Target, small ribosomal subunit protein bS16 from Oleidesulfovibrio alaskensis: MAVKLRLTRMGNKKRAFYRIIAINSEARREGRPLDYIGYYNPMVDPAEVKIDTEKVQKWLERGAEPTDTVRALLKKNAQ

Starting antibody Fv: VH: QVQLLESGAELARPGASVKLSCKASGYTFTKFPMQWVRQRPGQGLEWIGAINPKDGDTRYSQKFKGKATLTADTSSSTASMQLSSLASEDSAVYYCARMNVIVGYWGQGTSVTVSS VL: DIQMTQSPSSLSASLGGKVTITCKANQDISDYLAWYQHKPGKGPRLLIYYAAVRMSGISSRFSGSGSGRDYSFSISNLEPEDAATYYCLQGYTSSLTFGGGTKLEIK

Modelled complex:
């Protein structure tokens, strides 16, 4: 499996903010995401999660593998 | 957009063979496996097998090995299933589908009736 | 092949009620599970994919949950149109397996 769905941190130590991305795990040196799927903001209560489920479906069909954290977000925030 | 158009109903005698076809449109045929599923009267859905049109690789449910043969013609975007040595228990509705646990695009189903 | 045990095989419920259907795999399938609705004369309809994600356009009355080997599907606020047979499907490998199905009648 060459594509992962994972979080990437966009904030700093005091203001964490995450994008949910599709990324080629074999090309980690380049660091460029293949797609942006949503975001996770834990700095508000309740935590803000936005997931583009059509993009998730597209990548999952193509064999992308979510990390455990992304799977948990999907289960908690799936529509 | 994605459409799977199956061939028409079949009436066959025991021992015969039939070939069902499934014409795909609305997507790149070679990018996704084509699945085949049957439903006998009063029974549940049964997965028969799948074919990868890009390279012709096939997978079959153990129950259908020797019964079903899957092929794909990339020039016509058509998947086919041949059912051999038909018996009354092969009477069913047969679906082609571009489906798995992520997507579900289904043909309309082809009825096969095996009778003497 | 991975075996799927779906329960119950049939049930009857009242309008406005709630039902829950379960599927148990004989091994961990890592959320590679879907729920399909099948009505006579129509092709199967995908409702829930990847264990818990609703298809676009599917009512929030339908939900999926579970992990590992154990998965559940629920319909709340039952409507007459919900009468159908429901199937789980596992796709952890390229060899797919349907559960035995649950026929839901609305009385």
């Amino acid at each position: 499996m060459a594509v992962k769905l994972r979080l990437t941190r966009m904030g700093n130590k005091k203001r964490a903010f995450y994008r949910i991305i599709a990324i080629n795990s074999e090309a980690r040196r380049e660091g460029r995401p293949l797609d942006y799927i949503g975001y996770y903001n834990p700095m508000v209560d309740p935590a803000e999660v936005k997931i583009d489920t059509e993009k998730v479906q597209k990548w999952l069909e193509r064999g992308a593998e979510p990390t455990d954290t992304v799977r948990a977000l999907l289960k908690k925030n799936a529509q | 957009q994605v459409q799977l158009l199956e061939s028409g109903a079949e009436l066959a005698r025991p021992g015969a063979s039939v070939k069902l076809s499934c014409k795909a449109s609305g997507y790149t045929f070679t990018k996704f496996p084509m699945q085949w599923v049957r439903q006998r009267p009063g029974q549940g859905l049964e997965w028969i097998g799948a074919i990868n049109p890009k390279d012709g690789d096939t997978r079959y449910s153990q129950k259908f090995k020797g019964k079903a043969t899957l092929t794909a013609d990339t020039s016509s975007s058509t998947a086919s299933m041949q059912l051999s040595s038909l018996a009354s228990e092969d009477s069913a509705v047969y679906y082609c589908a571009r489906m798995n646990v992520i997507v579900g695009y289904w043909g309309q189903g082809t009825s096969v009736t095996v009778s003497s | 092949d991975i075996q799927m045990t779906q329960s119950p095989s049939s049930l009857s419920a009242s309008l406005g009620g709630k039902v829950t259907i379960t599927c148990k795999a004989n091994q961990d399938i890592s959320d590679y599970l879907a729920w399909y609705q099948h009505k006579p004369g129509k092709g199967p309809r995908l409702l829930i994919y990847y264990a818990a994600v609703r298809m676009s356009g599917i009512s929030s009355r339908f939900s999926g949950s579970g992990s590992g080997r154990d998965y559940s599907f629920s319909i709340s606020n039952l409507e007459p149109e919900d009468a159908a047979t429901y199937y789980c499907l596992q796709g952890y490998t390229s060899s797919l397996t349907f559960g035995g199905g649950t026929k839901l009648e609305i009385k």

The site spanned two helical stretches of the target and nearby loops. One stretch presented Thr53, Glu54, Gln57, Leu60 and Glu61; the other placed hydrophobic Leu74 between basic Arg71 and Lys75. Binder residues are marked VH or VL and numbered sequentially along each chain; unmarked residues are the target's.

All structures and outcomes here were computed, and none was measured in an assay. Each trial was compared with the reference, the best design up to that point.

## Trial 1

With VH Ile102 to Pro and VL Ser56 to Leu, the model predicted a much stronger interface. VL Leu56, in CDR-L2, packed against Thr53, Glu54 and Gln57 and made a backbone hydrogen bond to Gln57, where serine had only grazed Glu54. In CDR-H3, proline kept isoleucine's contact with Leu60 but lost those with Gln57 and Glu61. The pose shifted, shedding salt bridges to Glu61 and Arg71. Wider hydrophobic coverage or a stiffer loop may have compensated. Both substitutions entered the reference.

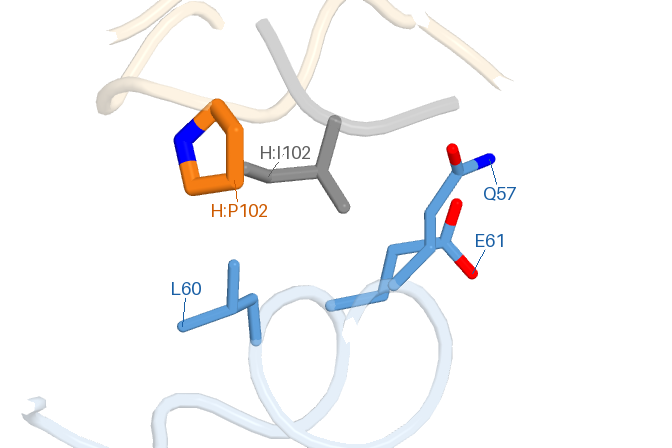
VH Ile102 to Pro beside Gln57, Leu60 and Glu61, with the old side chain gray, the new one orange and target residues blue. The close-ups each come from a single predicted structure, whose polar contacts are dashed; the description keeps to bonds found in a majority of the models.

## Trial 2

The substitutions were VH Phe32 to Trp and VL Ser30 to Gln, Tyr50 to Glu and Val53 to Tyr. The predicted hold was far looser, with no reliable pose. VL Tyr50 had lain against Pro66, Arg71 and Leu74, and VL Val53 against Leu74. Adding charge and bulk over that largely nonpolar patch may have disrupted it.

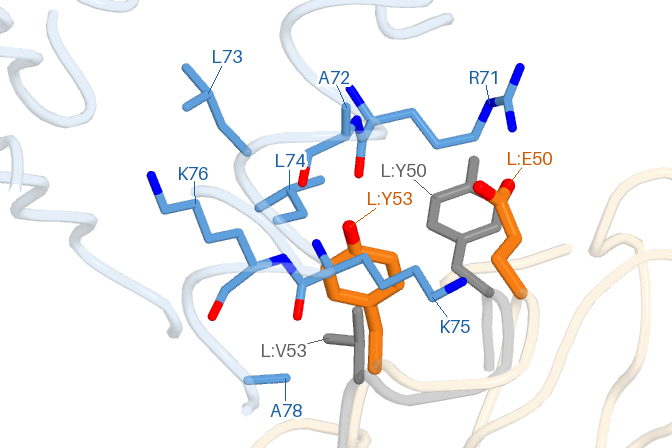
VL Tyr50 to Glu and Val53 to Tyr, overlaid on the reference pose near Arg71, Leu74 and Lys75.

## Trial 3

Combining VH Tyr105 to Phe with VL Ser30 to Pro, Tyr50 to Ser and Leu56 to Ile would probably compromise binding severely. The model could not place the binder confidently. VH Phe105 lacked the hydroxyl for tyrosine's hydrogen bond to Glu61, and VL Ser50 lacked a ring to cover Pro66 and Leu74, but no single cause was isolated.

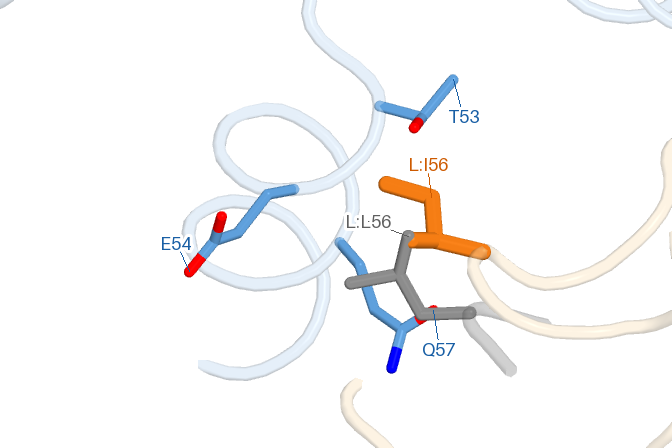
VL Leu56 to Ile, overlaid on the reference pose beside Thr53, Glu54 and Gln57.

## Trial 4

For VL Tyr32 to Phe and Val53 to Tyr, the computed change in binding was a large decrease, and the pose was uncertain. VL Tyr32 had packed against Arg71, while VL Val53 rested on Leu74. Tyrosine at VL 53 had now appeared in two sharp losses, suggesting limited room there.

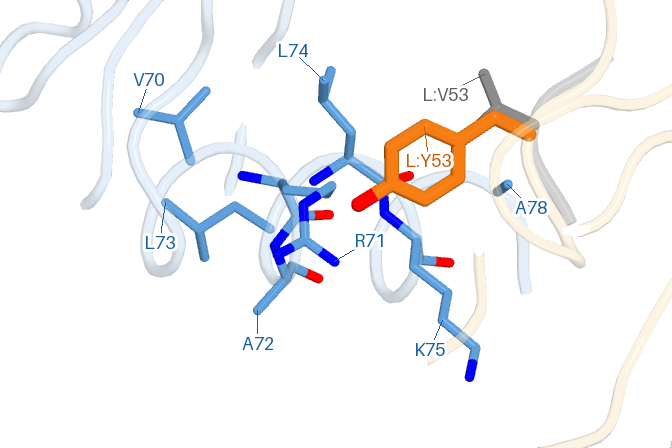
VL Val53 to Tyr, overlaid on the reference pose near Arg71, Leu74 and Lys75.

## Trial 5

The variant with VH Gly104 to Ser had higher predicted affinity than the reference, and replaced it. Neither residue touched the target steadily. VH Pro102 gained packing on Gln57 and VL Ala52 on Gln79, while VH Arg98 lost a hydrogen bond to the Glu61 backbone. Serine, less flexible than glycine, may have helped indirectly by settling CDR-H3.

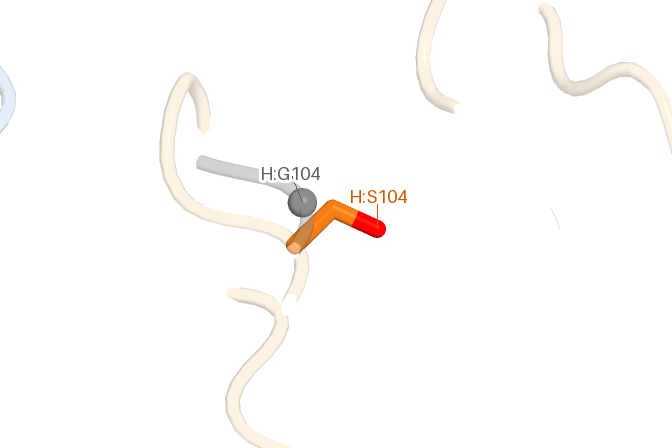
VH Gly104 to Ser, with no target residue close enough to be drawn.

## Trial 6

Together, VH Tyr105 to Asn and VL Ser30 to Asp, Tyr32 to Lys and Leu56 to Tyr likely favored complex formation. VL Asp30 kept serine's backbone hydrogen bond to Arg71 and added a salt bridge, plausibly offsetting VL Lys32, which traded packing and a hydrogen bond for a like charge near Arg71. VL Tyr56 packed only on Glu54 but retained the backbone bond to Gln57, and VL Tyr50 gained Leu60. Neither residue at VH 105 made steady contact. All four were carried forward.

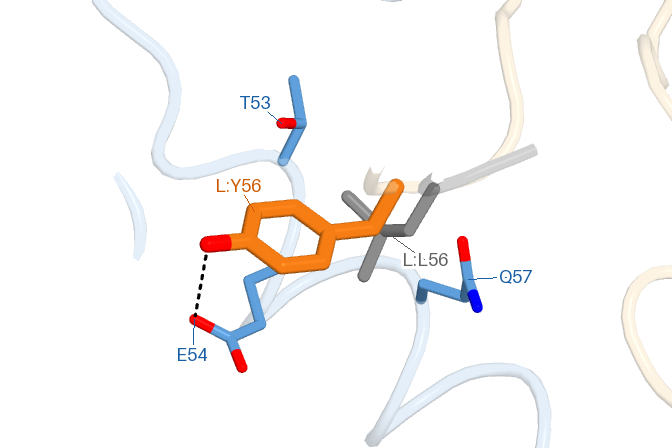
VL Leu56 to Tyr beside Thr53, Glu54 and Gln57.

## Trial 7

VH Val103 to Gly with VL Tyr49 to His greatly weakened the modelled interface, leaving no dependable pose. Valine had packed on Glu61 and the framework tyrosine on Leu60. Both replacements offered less nonpolar surface, which may have loosened the grip on this helix.

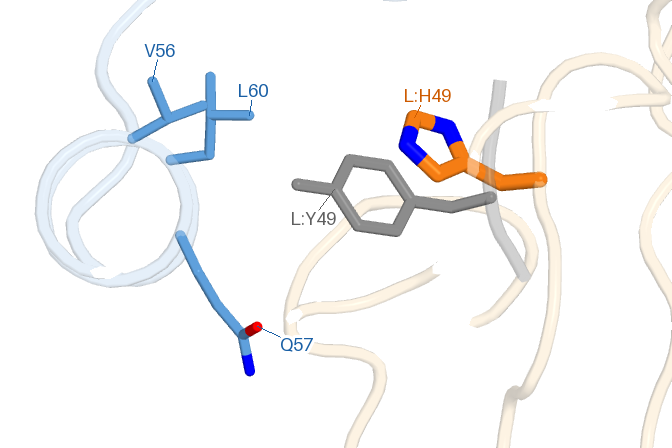
VL Tyr49 to His beside Val56, Gln57 and Leu60.

## Trial 8

This trial made VH Lys31 to Trp and VL Asp31 to Tyr, Lys32 to Glu and Arg54 to Phe. The expected hold was much looser. VH Trp31 gained packing on Met1 and Arg62, while VL Phe54 remained peripheral. VL Tyr31 packed on Lys75 and Gln79 but gave up aspartate's salt bridge to Lys75. VL Glu32 paired with Lys75 rather than neighboring Arg71, and so did VL Asp30. Losing the Arg71 anchor, along with VL Tyr49's contact with Leu60, may have outweighed the additions.

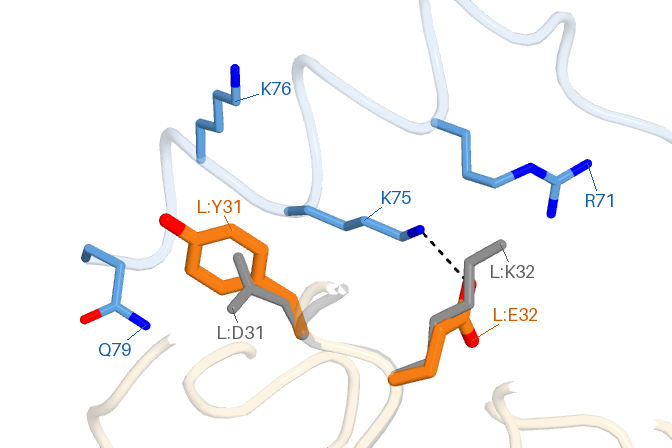
VL Asp31 to Tyr and Lys32 to Glu near Arg71, Lys75 and Gln79, with the old binder overlaid on the new pose.

## Trial 9

With VH Pro102 to Ser and VL Asp30 to Tyr, Tyr49 to Ile and Ala52 to Leu, binding would probably suffer badly. No trustworthy pose emerged. The set removed the charge that paired with Arg71 and altered two residues covering Leu60, so several explanations remained open.

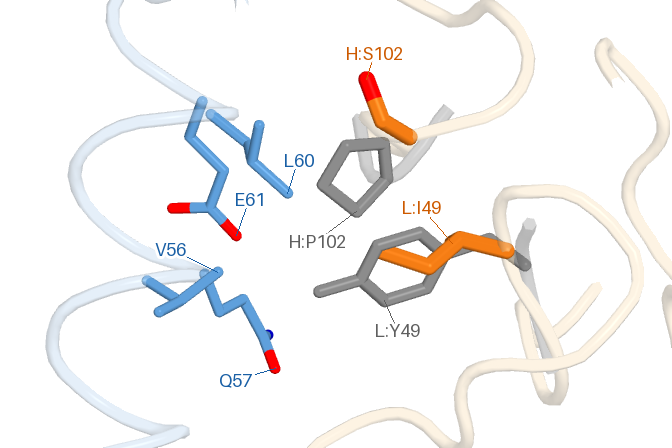
VH Pro102 to Ser and VL Tyr49 to Ile near Gln57, Leu60 and Glu61.

## Trial 10

VL Tyr49 to Trp alone produced a large decrease in predicted binding. Tryptophan kept Leu60 and also reached Leu74, but the pose shifted: VL Asp30 lost both bonds to Arg71, and VH Pro102 lost Gln57. The larger ring apparently gained its contact by displacing the binder.

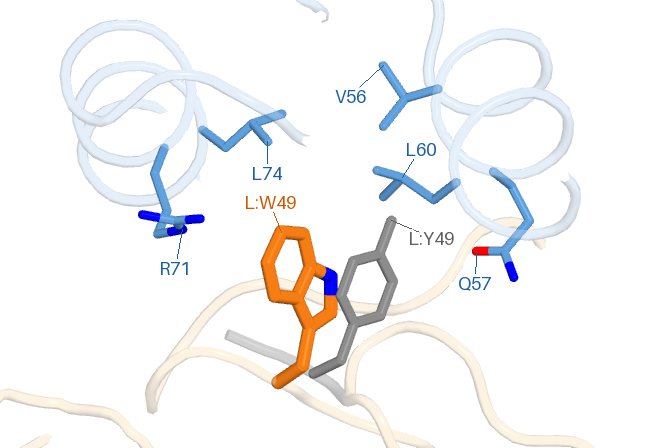
VL Tyr49 to Trp near Gln57, Leu60, Arg71 and Leu74.

## Trial 11

With VL Ala51 to Thr, computed affinity roughly matched the reference, which was retained. Threonine packed on Lys75, where alanine had made no steady contact. This CDR-L2 position evidently had room for a slightly larger side chain, without clear benefit.

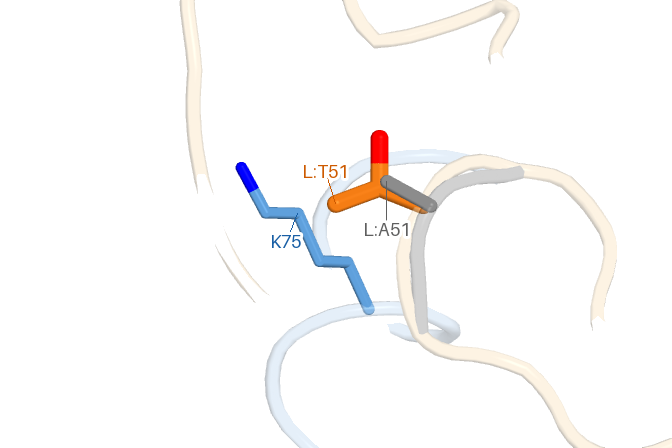
VL Ala51 to Thr beside Lys75.

## Trial 12

VH Val103 to Tyr with VL Ala51 to Pro was predicted to disfavor the complex strongly. Tyrosine packed on Glu61 as valine had, and proline gained contact with Lys75, but VL Tyr50 lost Leu74. Proline may have distorted the adjacent backbone, though the added bulk in VH could also have contributed.

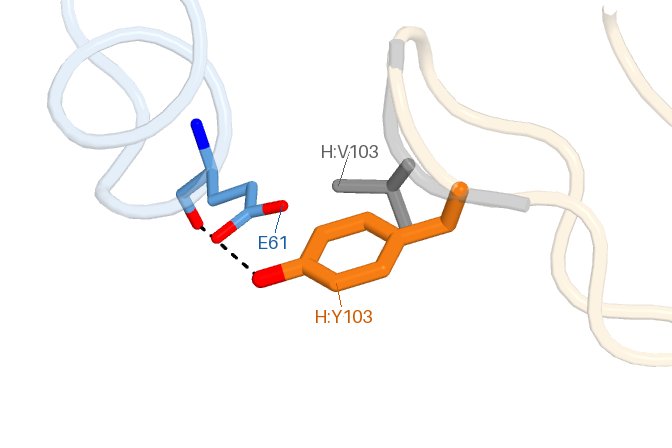
VH Val103 to Tyr beside Glu61.

## Trial 13

For VH Pro102 to Leu, the model gave a far weaker interface. Proline had by now been packing on Gln57, Leu60 and Glu61; leucine touched only Leu60, which VL Tyr50 then lost. Hydrophobicity alone seemed insufficient, and proline's compact ring may have mattered for the loop's shape.

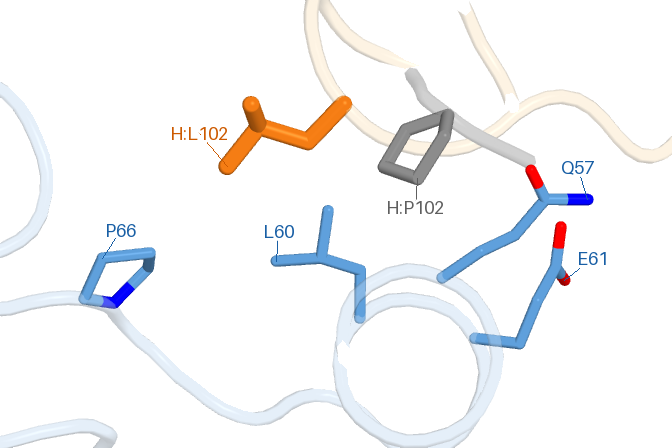
VH Pro102 to Leu near Gln57, Leu60, Glu61 and Pro66.

## Trial 14

The substitutions were VH Phe32 to Trp and VL Tyr49 to Leu, Ala52 to Val and Tyr56 to Phe. The predicted hold loosened greatly, and the pose was unresolved. VL Tyr49's ring on Leu60 was gone, as was the hydroxyl of VL Tyr56, which had packed on Glu54. The other two enlarged residues that had only brushed the target. Their effects could not be separated.

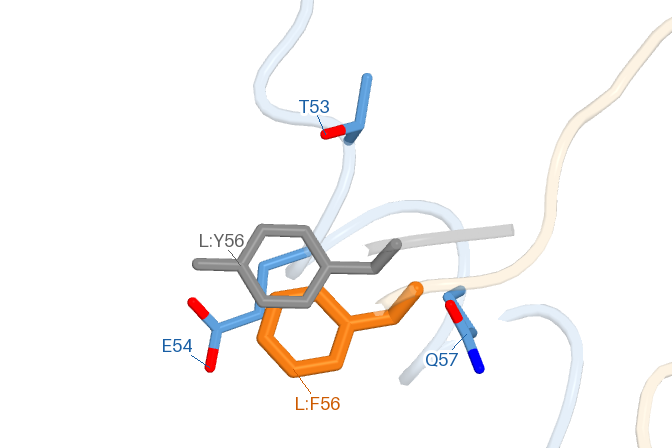
VL Tyr56 to Phe beside Thr53, Glu54 and Gln57.

## Trial 15

VH Pro102 to His would probably impair binding, though less than leucine was predicted to. Histidine likewise retained only Leu60, and VL Tyr50 again lost that residue. The repeated pattern suggested that proline's shape let both chains pack around Leu60.

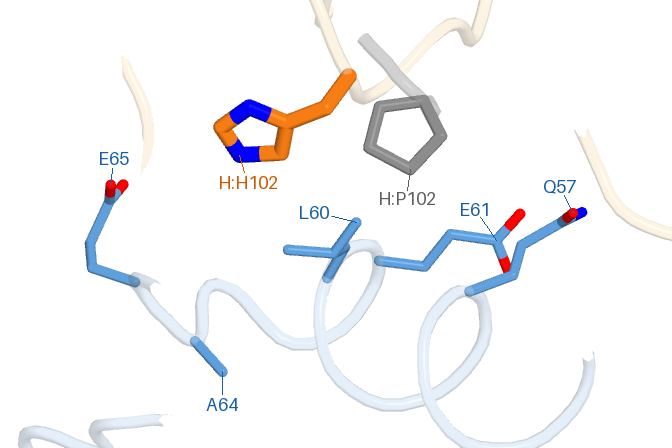
VH Pro102 to His near Gln57, Leu60, Glu61 and Glu65.

## Trial 16

For VL Val53 to Asp and Arg54 to Leu, computed binding decreased sharply, with no credible pose. Arginine had only grazed Ala78, whereas valine had packed on Leu74. A carboxylate against that leucine was a plausible cause, although it was not tested alone.

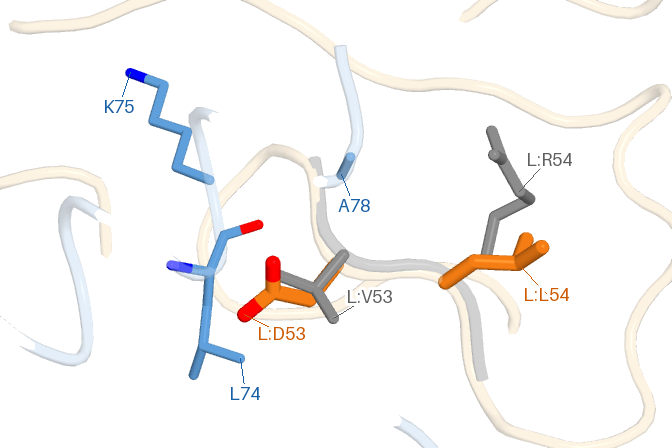
VL Val53 to Asp and Arg54 to Leu, overlaid on the reference pose near Leu74, Lys75 and Ala78.

## The design and the target

The best design came from trial 6, with a confidently modelled interface and far better predicted binding than the start. It carried VH Pro102, Ser104 and Asn105 and VL Asp30, Lys32 and Tyr56.

Final sequence: VH: QVQLLESGAELARPGASVKLSCKASGYTFTKFPMQWVRQRPGQGLEWIGAINPKDGDTRYSQKFKGKATLTADTSSSTASMQLSSLASEDSAVYYCARMNVPVSNWGQGTSVTVSS VL: DIQMTQSPSSLSASLGGKVTITCKANQDIDDKLAWYQHKPGKGPRLLIYYAAVRMYGISSRFSGSGSGRDYSFSISNLEPEDAATYYCLQGYTSSLTFGGGTKLEIK

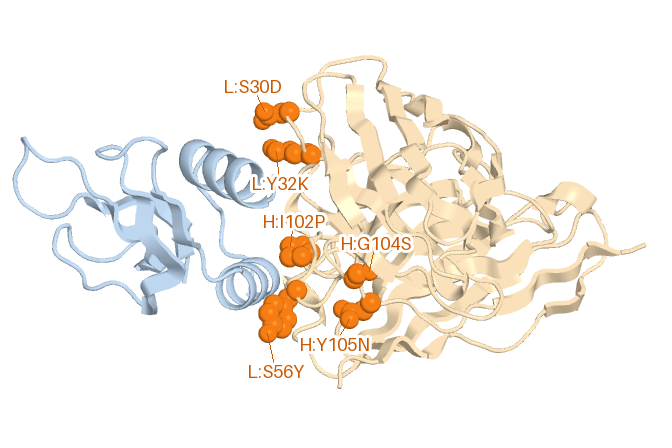
The final complex, with the target pale blue, the binder pale orange and side chains that differ from the start as orange spheres.

The predictions favored a closely fitted hydrophobic center: VH Pro102 and VL Tyr49 and Tyr50 around Leu60, with VL Tyr50 and compact Val53 covering Leu74. VH Val103 rested on Glu61, supported perhaps by the adjacent serine. At the edges, they favored aspartates at VL 30 and 31, paired with Arg71 and Lys75 respectively, and a large side chain at VL 56 against Glu54, with its backbone bonded to Gln57.

They argued most directly against replacing VH Pro102 with leucine or histidine, or enlarging VL Tyr49 to tryptophan. Combined substitutions also cautioned against removing the VL Tyr50 ring, putting bulk or charge at VL 53, and gaining contacts at the expense of the Arg71 salt bridge.